Biochemist: The target is a bacterial superinfection exclusion protein: MTKKLRIWHVPQVPGERMIVEVPDLASARLVLNTLAQYDLFQLEQNIKPDFANAQGLEVLDPATGEWEDWYDDETGLSFEEYCIEGYLDQPTDSE

The starting design is an 87-residue minibinder: QKLTIKTRYENGILIISIRDEKGRRMKMQIDPEKMTPQRKQEGKEALKEAKEKGLLTEEILKFLESLPPNDALAIGLAYKMIMLRNQ

Structure prediction before any mutation:
Amino acid sequence: MTKKLRIWHVPQVPGERMIVEVPDLASARLVLNTLAQYDLFQLEQNIKPDFANAQGLEVLDPATGEWEDWYDDETGLSFEEYCIEGYLDQPTDSE
Amino acid sequence: QKLTIKTRYENGILIISIRDEKGRRMKMQIDPEKMTPQRKQEGKEALKEAKEKGLLTEEILKFLESLPPNDALAIGLAYKMIMLRNQ
Repeated sequence: MTKKLRIWHVPQVPGERMIVEVPDLASARLVLNTLAQYDLFQLEQNIKPDFANAQGLEVLDPATGEWEDWYDDETGLSFEEYCIEGYLDQPTDSE
Repeated sequence: QKLTIKTRYENGILIISIRDEKGRRMKMQIDPEKMTPQRKQEGKEALKEAKEKGLLTEEILKFLESLPPNDALAIGLAYKMIMLRNQ
């Protein structure tokens, strides 16, 4: 029932991945957007002279025990595409 | 080669979406007008390495030629992440 989800974020490519487990897709979006906003804040406040971040969402495959990139089973969309298409902004009562 | 690359701009920030040959997916953000010399050099080296490894298809090379120079270098940085994940 509960799929295990985690985001990853690299604030400066090719740096190390920061991992945050999340309970759902809405939380994944919030965390990823907040981290990206923080990168921009640091640039704007001259905390760093540039940035090149990378990020994504992963799901744990229970059969293999490996974390794989998340995609929507019905559409094949990546998490970024899924968010751009507005799926998380729709009512969820019958979807 | 199975790399799919899409770019767009949001408020002056270049957004690069990549799907690699192993189905890995990621999103990268960068301000190409704020790239330091060190980041530009990293992008150049990454593109050279990607070409040597056969990751730059003819279609991707045409796409890179269509971009401003710094945007193309940012895609090099995205290739660096892909190559690191494939090691």

How does it sit on the target?

Structural biologist: Every structure and outcome here is a computed prediction, with no lab measurement behind it. The binder's third strand pairs with a target strand, through backbone hydrogen bonds from binder K27 and Q29 to target Q55 and N53. Binder T36, in the following loop, and R39, in the first helix, both hold target D50. The binder's third helix lies against target V13 and P14, and its R8 forms a salt bridge with target E80.

Biochemist: Does changing the binder from T to S at position 36 damage binding?

Structural biologist: It does; predicted binding suffers. Threonine rests against target P49 and D50 and hydrogen-bonds to D50 through both backbone and side chain. Serine keeps only the backbone bond, so threonine's methyl group may help seat the loop in this setting. The starting design remains our reference, the best so far.

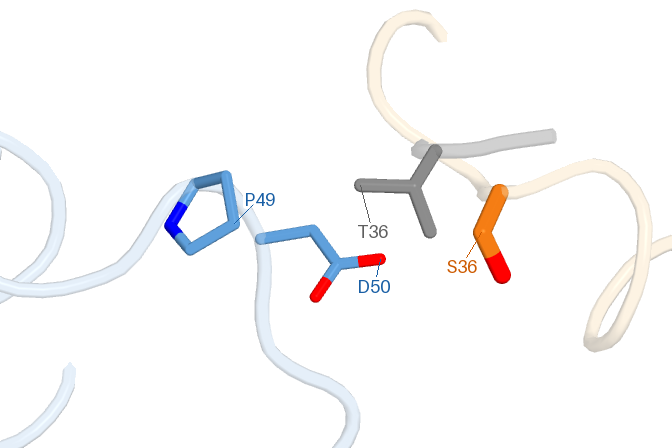
T to S at position 36, with the old side chain gray, the new one orange, and target P49 and D50 blue. Dashes in these pictures mark polar contacts in a single prediction; a bond that most other predictions lack is treated as absent in the text.

Biochemist: Would a variant with I to Y at position 30 outcompete the reference?

Structural biologist: No, it is predicted to lose by a wide margin. Isoleucine fits against target A52, whereas tyrosine only grazes target F51, and binder R39 loses its hydrogen bond to target Q12. The ring probably fits poorly here and disturbs its neighbours.

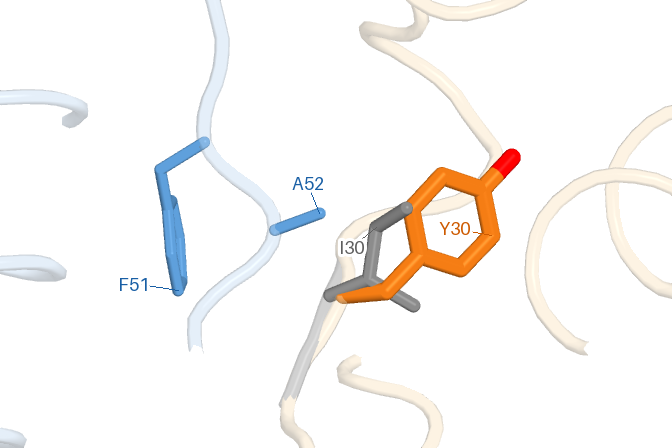
I to Y at position 30, with target F51 and A52.

Biochemist: How does K to F at position 27 look for binding?

Structural biologist: Very poor; modelled binding deteriorates sharply. Phenylalanine keeps the backbone bond to target Q55 and adds packing there. Both side chains lie against target E80, however, and a positive charge presumably suits that acidic neighbour better.

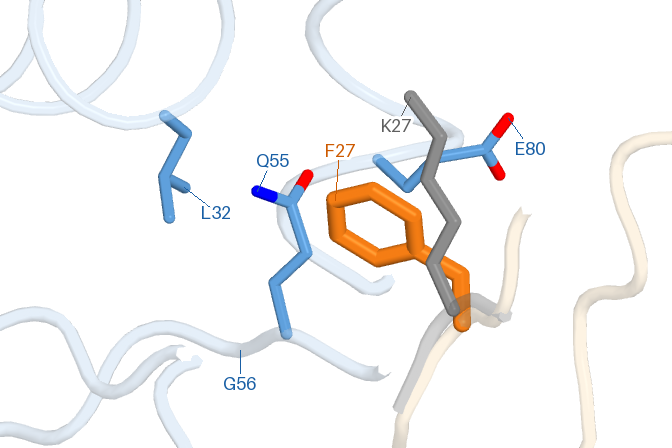
K to F at position 27, with target L32, Q55, G56 and E80.

Biochemist: Does D to H at position 31 harm binding?

Structural biologist: It doesn't; predicted binding improves, and this variant becomes the reference. Both residues touch target L43, and a largely neutral ring may suit leucine better than a carboxylate does. Binder K27 and M81 also gain packing against target Q55 and A54, respectively, though binder Q29 loses a hydrogen bond to target N53.

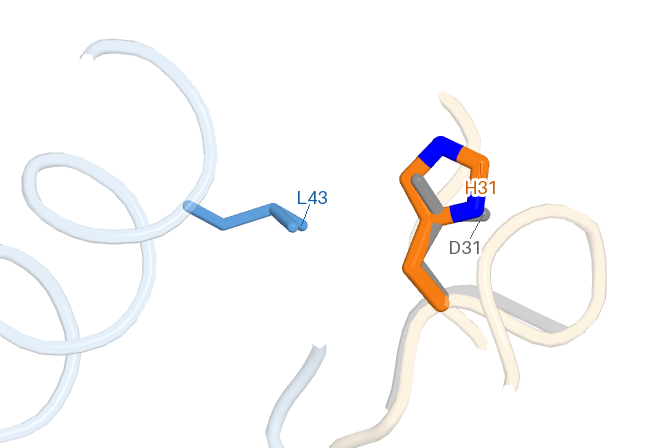
D to H at position 31, with target L43.

Biochemist: Would K to R at position 34 beat this new reference?

Structural biologist: Plausibly not; they are predicted to be evenly matched, so lysine stays. Both long, positive side chains lean on target L43 and seem to do the same job.

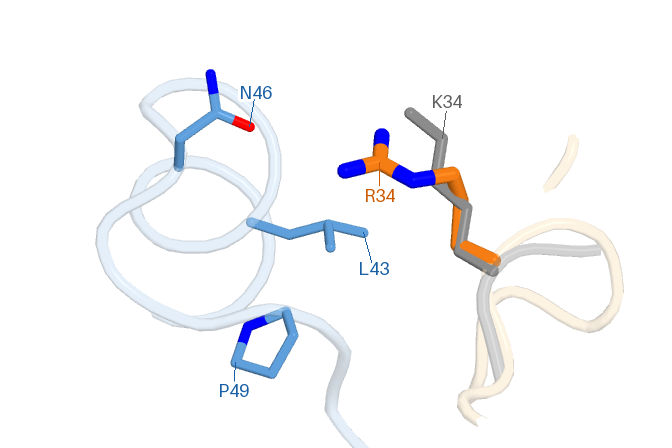
K to R at position 34, with target L43, N46 and P49.

Biochemist: How does K to F at position 27 look now that the binder has H31?

Structural biologist: Poor; computed binding deteriorates. The ring makes the same contacts with target Q55 and E80 as lysine, so contacts alone don't explain it. Losing the charge near E80 remains a reasonable guess.

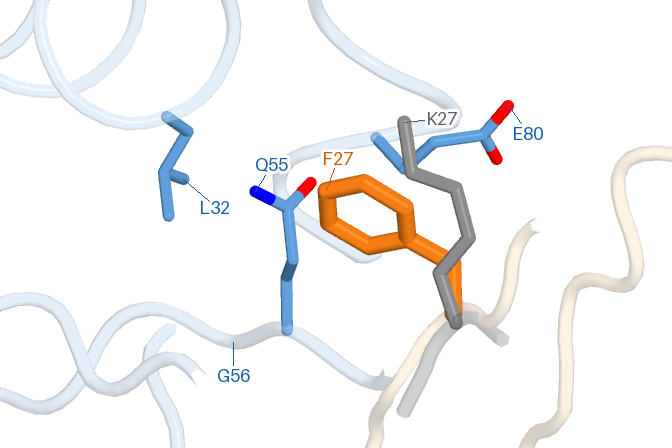
K to F at position 27, beside target L32, Q55, G56 and E80.

Biochemist: Does R to D at position 39 damage binding?

Structural biologist: It does; predicted binding suffers greatly. Arginine forms a salt bridge with target D50 and hydrogen-bonds to target Q12 and the V13 backbone. Aspartate makes no lasting contact, and binder T36 loses its hydrogen bonds to D50 too. A short, negative side chain probably lacks the reach and repels the target's aspartate.

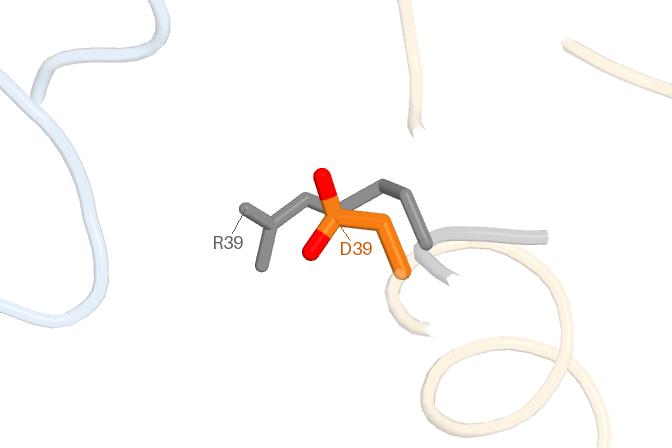
R to D at position 39, with the old binder overlaid on the new pose and no target residue near enough to draw.

Biochemist: Would K to Y at position 27 outcompete the reference?

Structural biologist: No, it is expected to lose. Tyrosine keeps lysine's contacts and adds a hydrogen bond to target Q55, while binder R19 gains a salt bridge with target E81. Those additions apparently don't make up for replacing a flexible, positive side chain beside target E80.

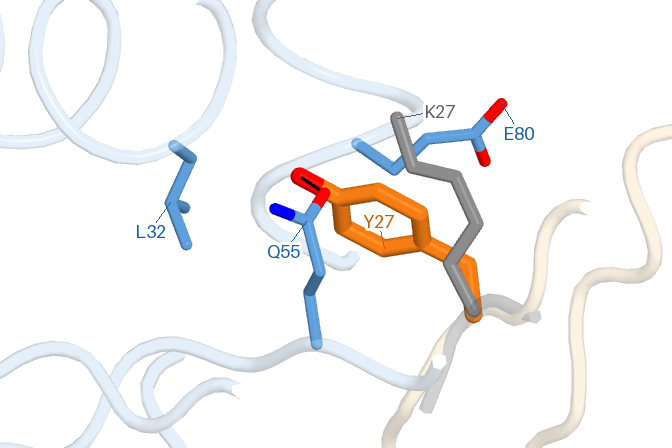
K to Y at position 27, with target L32, Q55 and E80.

Biochemist: How does K to E at position 80 look?

Structural biologist: Unremarkable, with predicted binding unchanged, so lysine stays. It brushes target P14, and glutamate rests more fully against that proline. Charge seems to matter little at this contact.

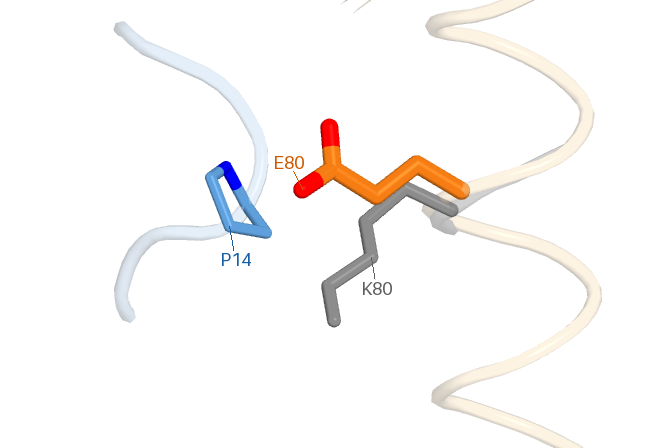
K to E at position 80, with target P14.

Biochemist: Does Q to Y at position 29 hurt binding?

Structural biologist: It does; predicted binding suffers badly. Glutamine sits in the strand pairing, with backbone bonds and packing to target N53. The tyrosine variant cannot be placed reliably on the target, so I can't trace the loss to particular contacts.

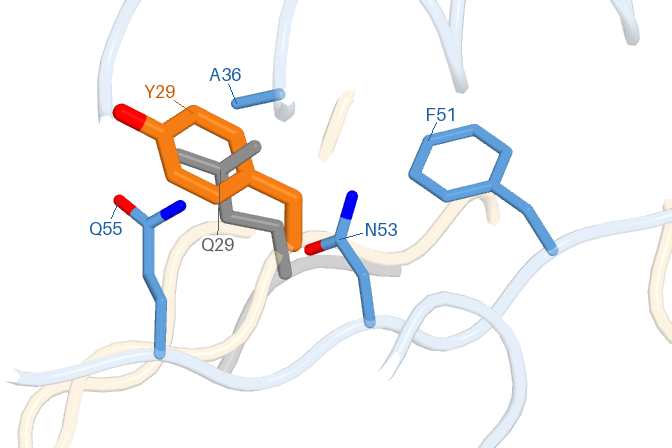
Q to Y at position 29, with target A36, F51, N53 and Q55.

Biochemist: With H31 in the binder, would I to Y at position 30 beat the reference?

Structural biologist: No, it is predicted to fall far behind. Packing on target A52 again gives way to a glancing contact with target F51, and binder R39 loses its bond to target Q12 and its packing on target D50. The repeat suggests a local problem of shape.

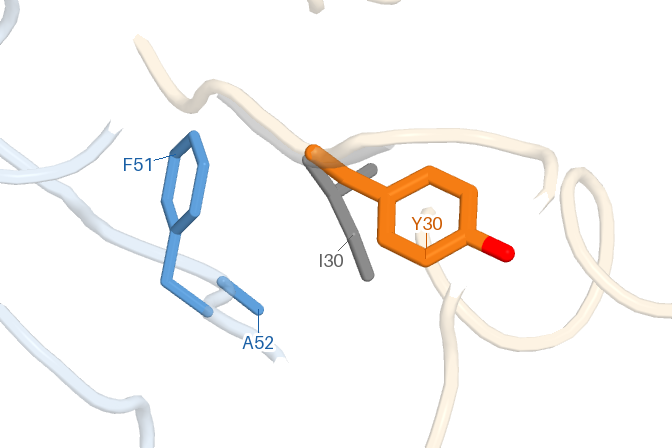
I to Y at position 30, beside target F51 and A52.

Biochemist: How does R to H at position 39 look for binding?

Structural biologist: Very poor; computed binding drops steeply. Of arginine's contacts, histidine retains only the bond to the target's V13 backbone, and binder T36 comes away from target P49. Like aspartate, it lacks the length and dependable positive charge that probably secure the bridge to target D50.

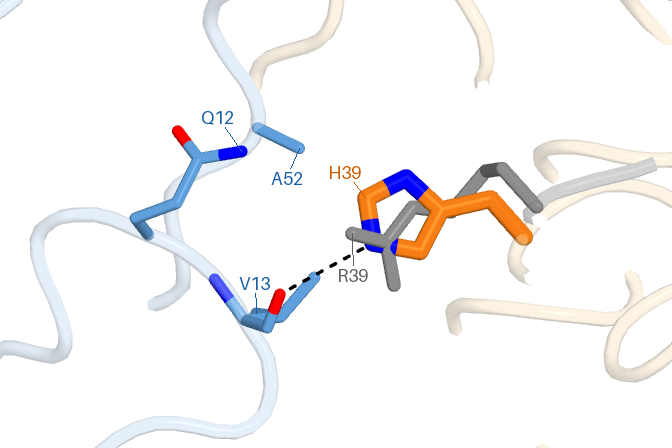
R to H at position 39, with the old binder overlaid on the new pose, beside target Q12, V13 and A52.

Biochemist: Does M to Q at position 28 damage binding?

Structural biologist: It does; modelled binding suffers. Either residue touches target N53, but binder M81 loses its packing on target A54. A polar amide may be less suited than methionine to these nonpolar neighbours.

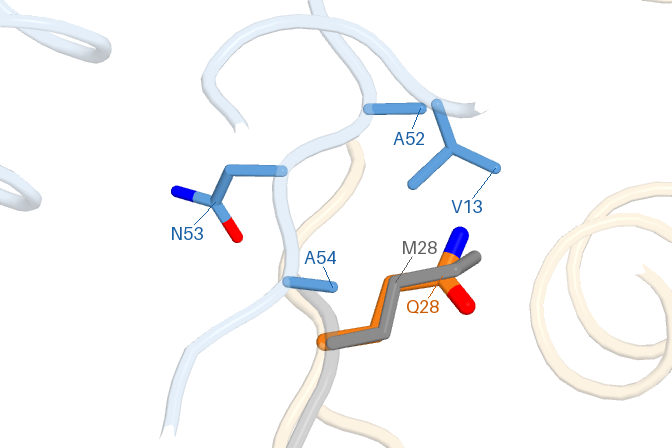
M to Q at position 28, with target V13, A52, N53 and A54.

Biochemist: Would I to W at position 30 outcompete the reference?

Structural biologist: No, it is expected to lose heavily. Tryptophan preserves the contact with target A52, yet binder R39 loses its bond to target Q12, just as with tyrosine. I infer that large rings here unsettle that arginine.

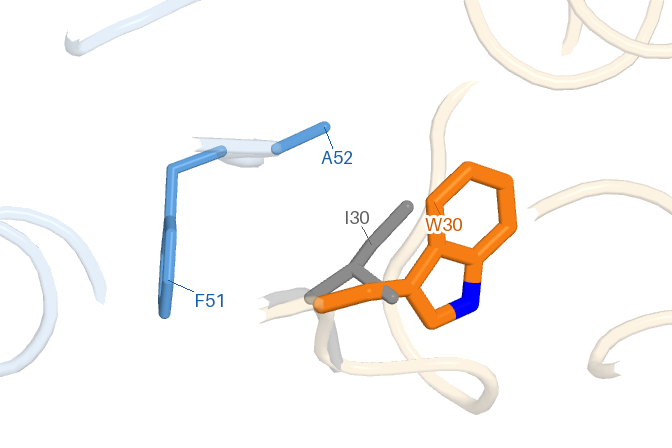
I to W at position 30, with target F51 and A52.

Biochemist: How does R to N at position 24 look?

Structural biologist: Unremarkable; predicted binding is about the same, and the change isn't kept. Either side chain only skims target D69, which suggests that it contributes little.

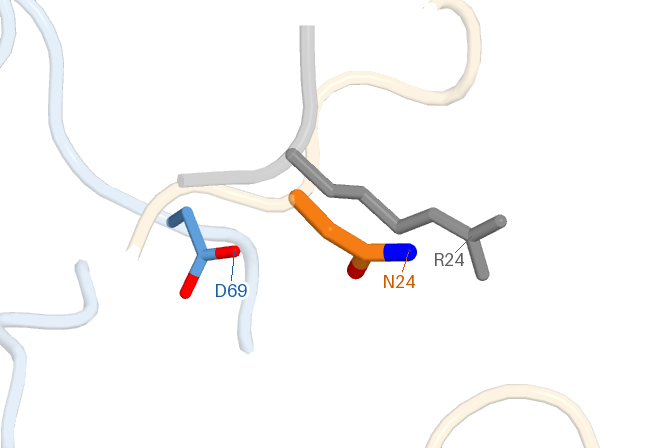
R to N at position 24, with target D69.

Biochemist: Does T to S at position 36 damage binding when the binder carries H31?

Structural biologist: It doesn't; predicted binding improves, making this the reference. Serine now keeps the packing on target P49 and D50 and the side-chain bond to D50, giving up the backbone bond instead. Binder M28 also gains packing on target V13 and A54. The earlier serine variant differs only at binder position 31, so the effect appears to depend on that residue, perhaps through how the loop sits.

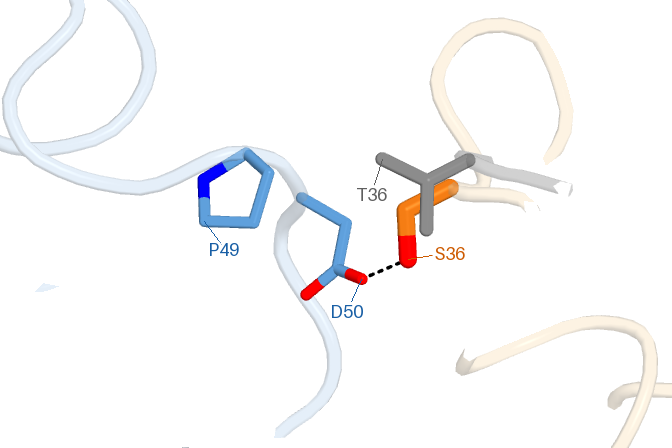
T to S at position 36, with target P49 and D50.

Biochemist: Would R to N at position 25 outcompete that reference?

Structural biologist: Yes, it is predicted to win, and it becomes the reference in turn. Asparagine keeps the backbone bond to target D69 and the packing on target Y71 and S78. It trades arginine's bond to the target's G76 backbone for bonds to target Y71 and the W70 backbone, while binder R19 takes over at G76. The shorter amide may fit this target loop better and leave room for that arginine.

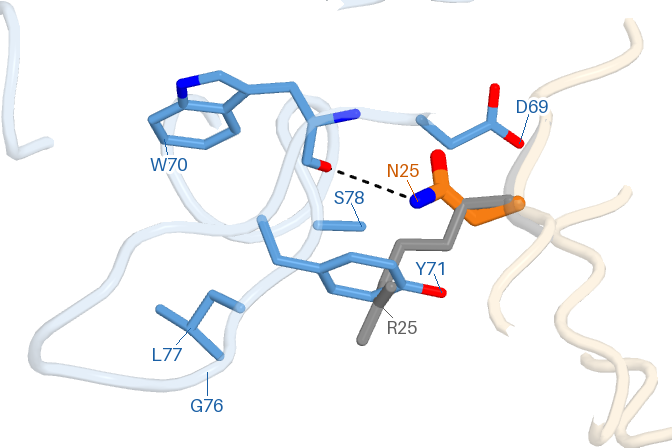
R to N at position 25, with target D69, W70, Y71, G76, L77 and S78.

Biochemist: How does M to A at position 28 look for binding?

Structural biologist: Poor; computed binding deteriorates, so methionine stays. It nestles against target V13 and A54, whereas alanine scarcely reaches target N53 and A54. Binder K34, S36 and R39 lose some packing too. As the glutamine variant also suggests, this spot seems to need nonpolar bulk.

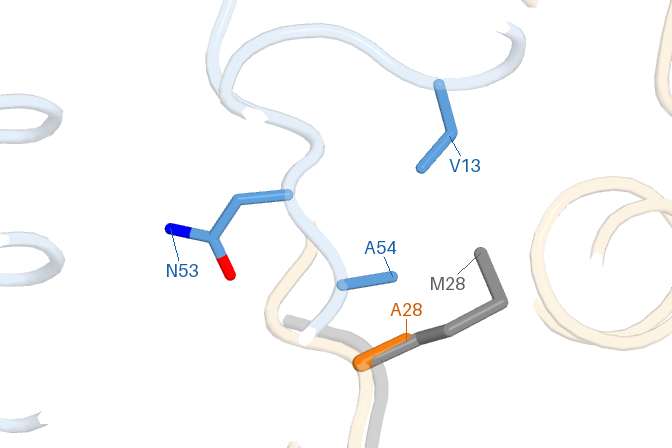
M to A at position 28, with target V13, N53 and A54.

Biochemist: Which design comes out best overall?

Structural biologist: The one combining D to H at position 31, T to S at position 36 and R to N at position 25: QKLTIKTRYENGILIISIRDEKGRNMKMQIHPEKMSPQRKQEGKEALKEAKEKGLLTEEILKFLESLPPNDALAIGLAYKMIMLRNQ

It is predicted to bind far better than the starting design, and its interface is modelled with confidence.

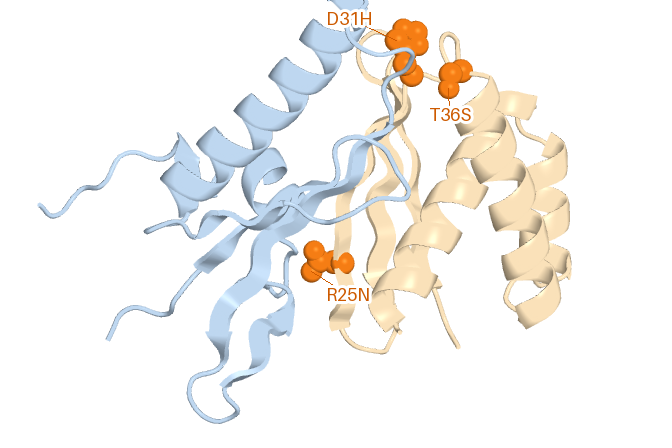
The final complex, with the target pale blue, the binder pale orange, and side chains that differ from the start as orange spheres.

Biochemist: What does this target want from a binder?

Structural biologist: The predictions favor a binder whose backbone at positions 27, 29 and 31 pairs with target Q55, N53 and F51. Along that stretch of the binder, they prefer lysine at 27 beside target E80, methionine's nonpolar bulk at 28, glutamine at 29, compact isoleucine at 30, and histidine over aspartate at 31 against target L43. On one flank, they favor the binder's long, positive R39 bridging to target D50, with serine at 36 once H31 is present. On the other, they favor a short amide at binder position 25, hydrogen-bonding to the target loop around Y71.

Binder positions 24, 34 and 80 tolerate the changes tried. The predictions disfavor aromatic rings at 27, 29 and 30, a small or polar residue at 28, and a shorter residue lacking arginine's charge at 39.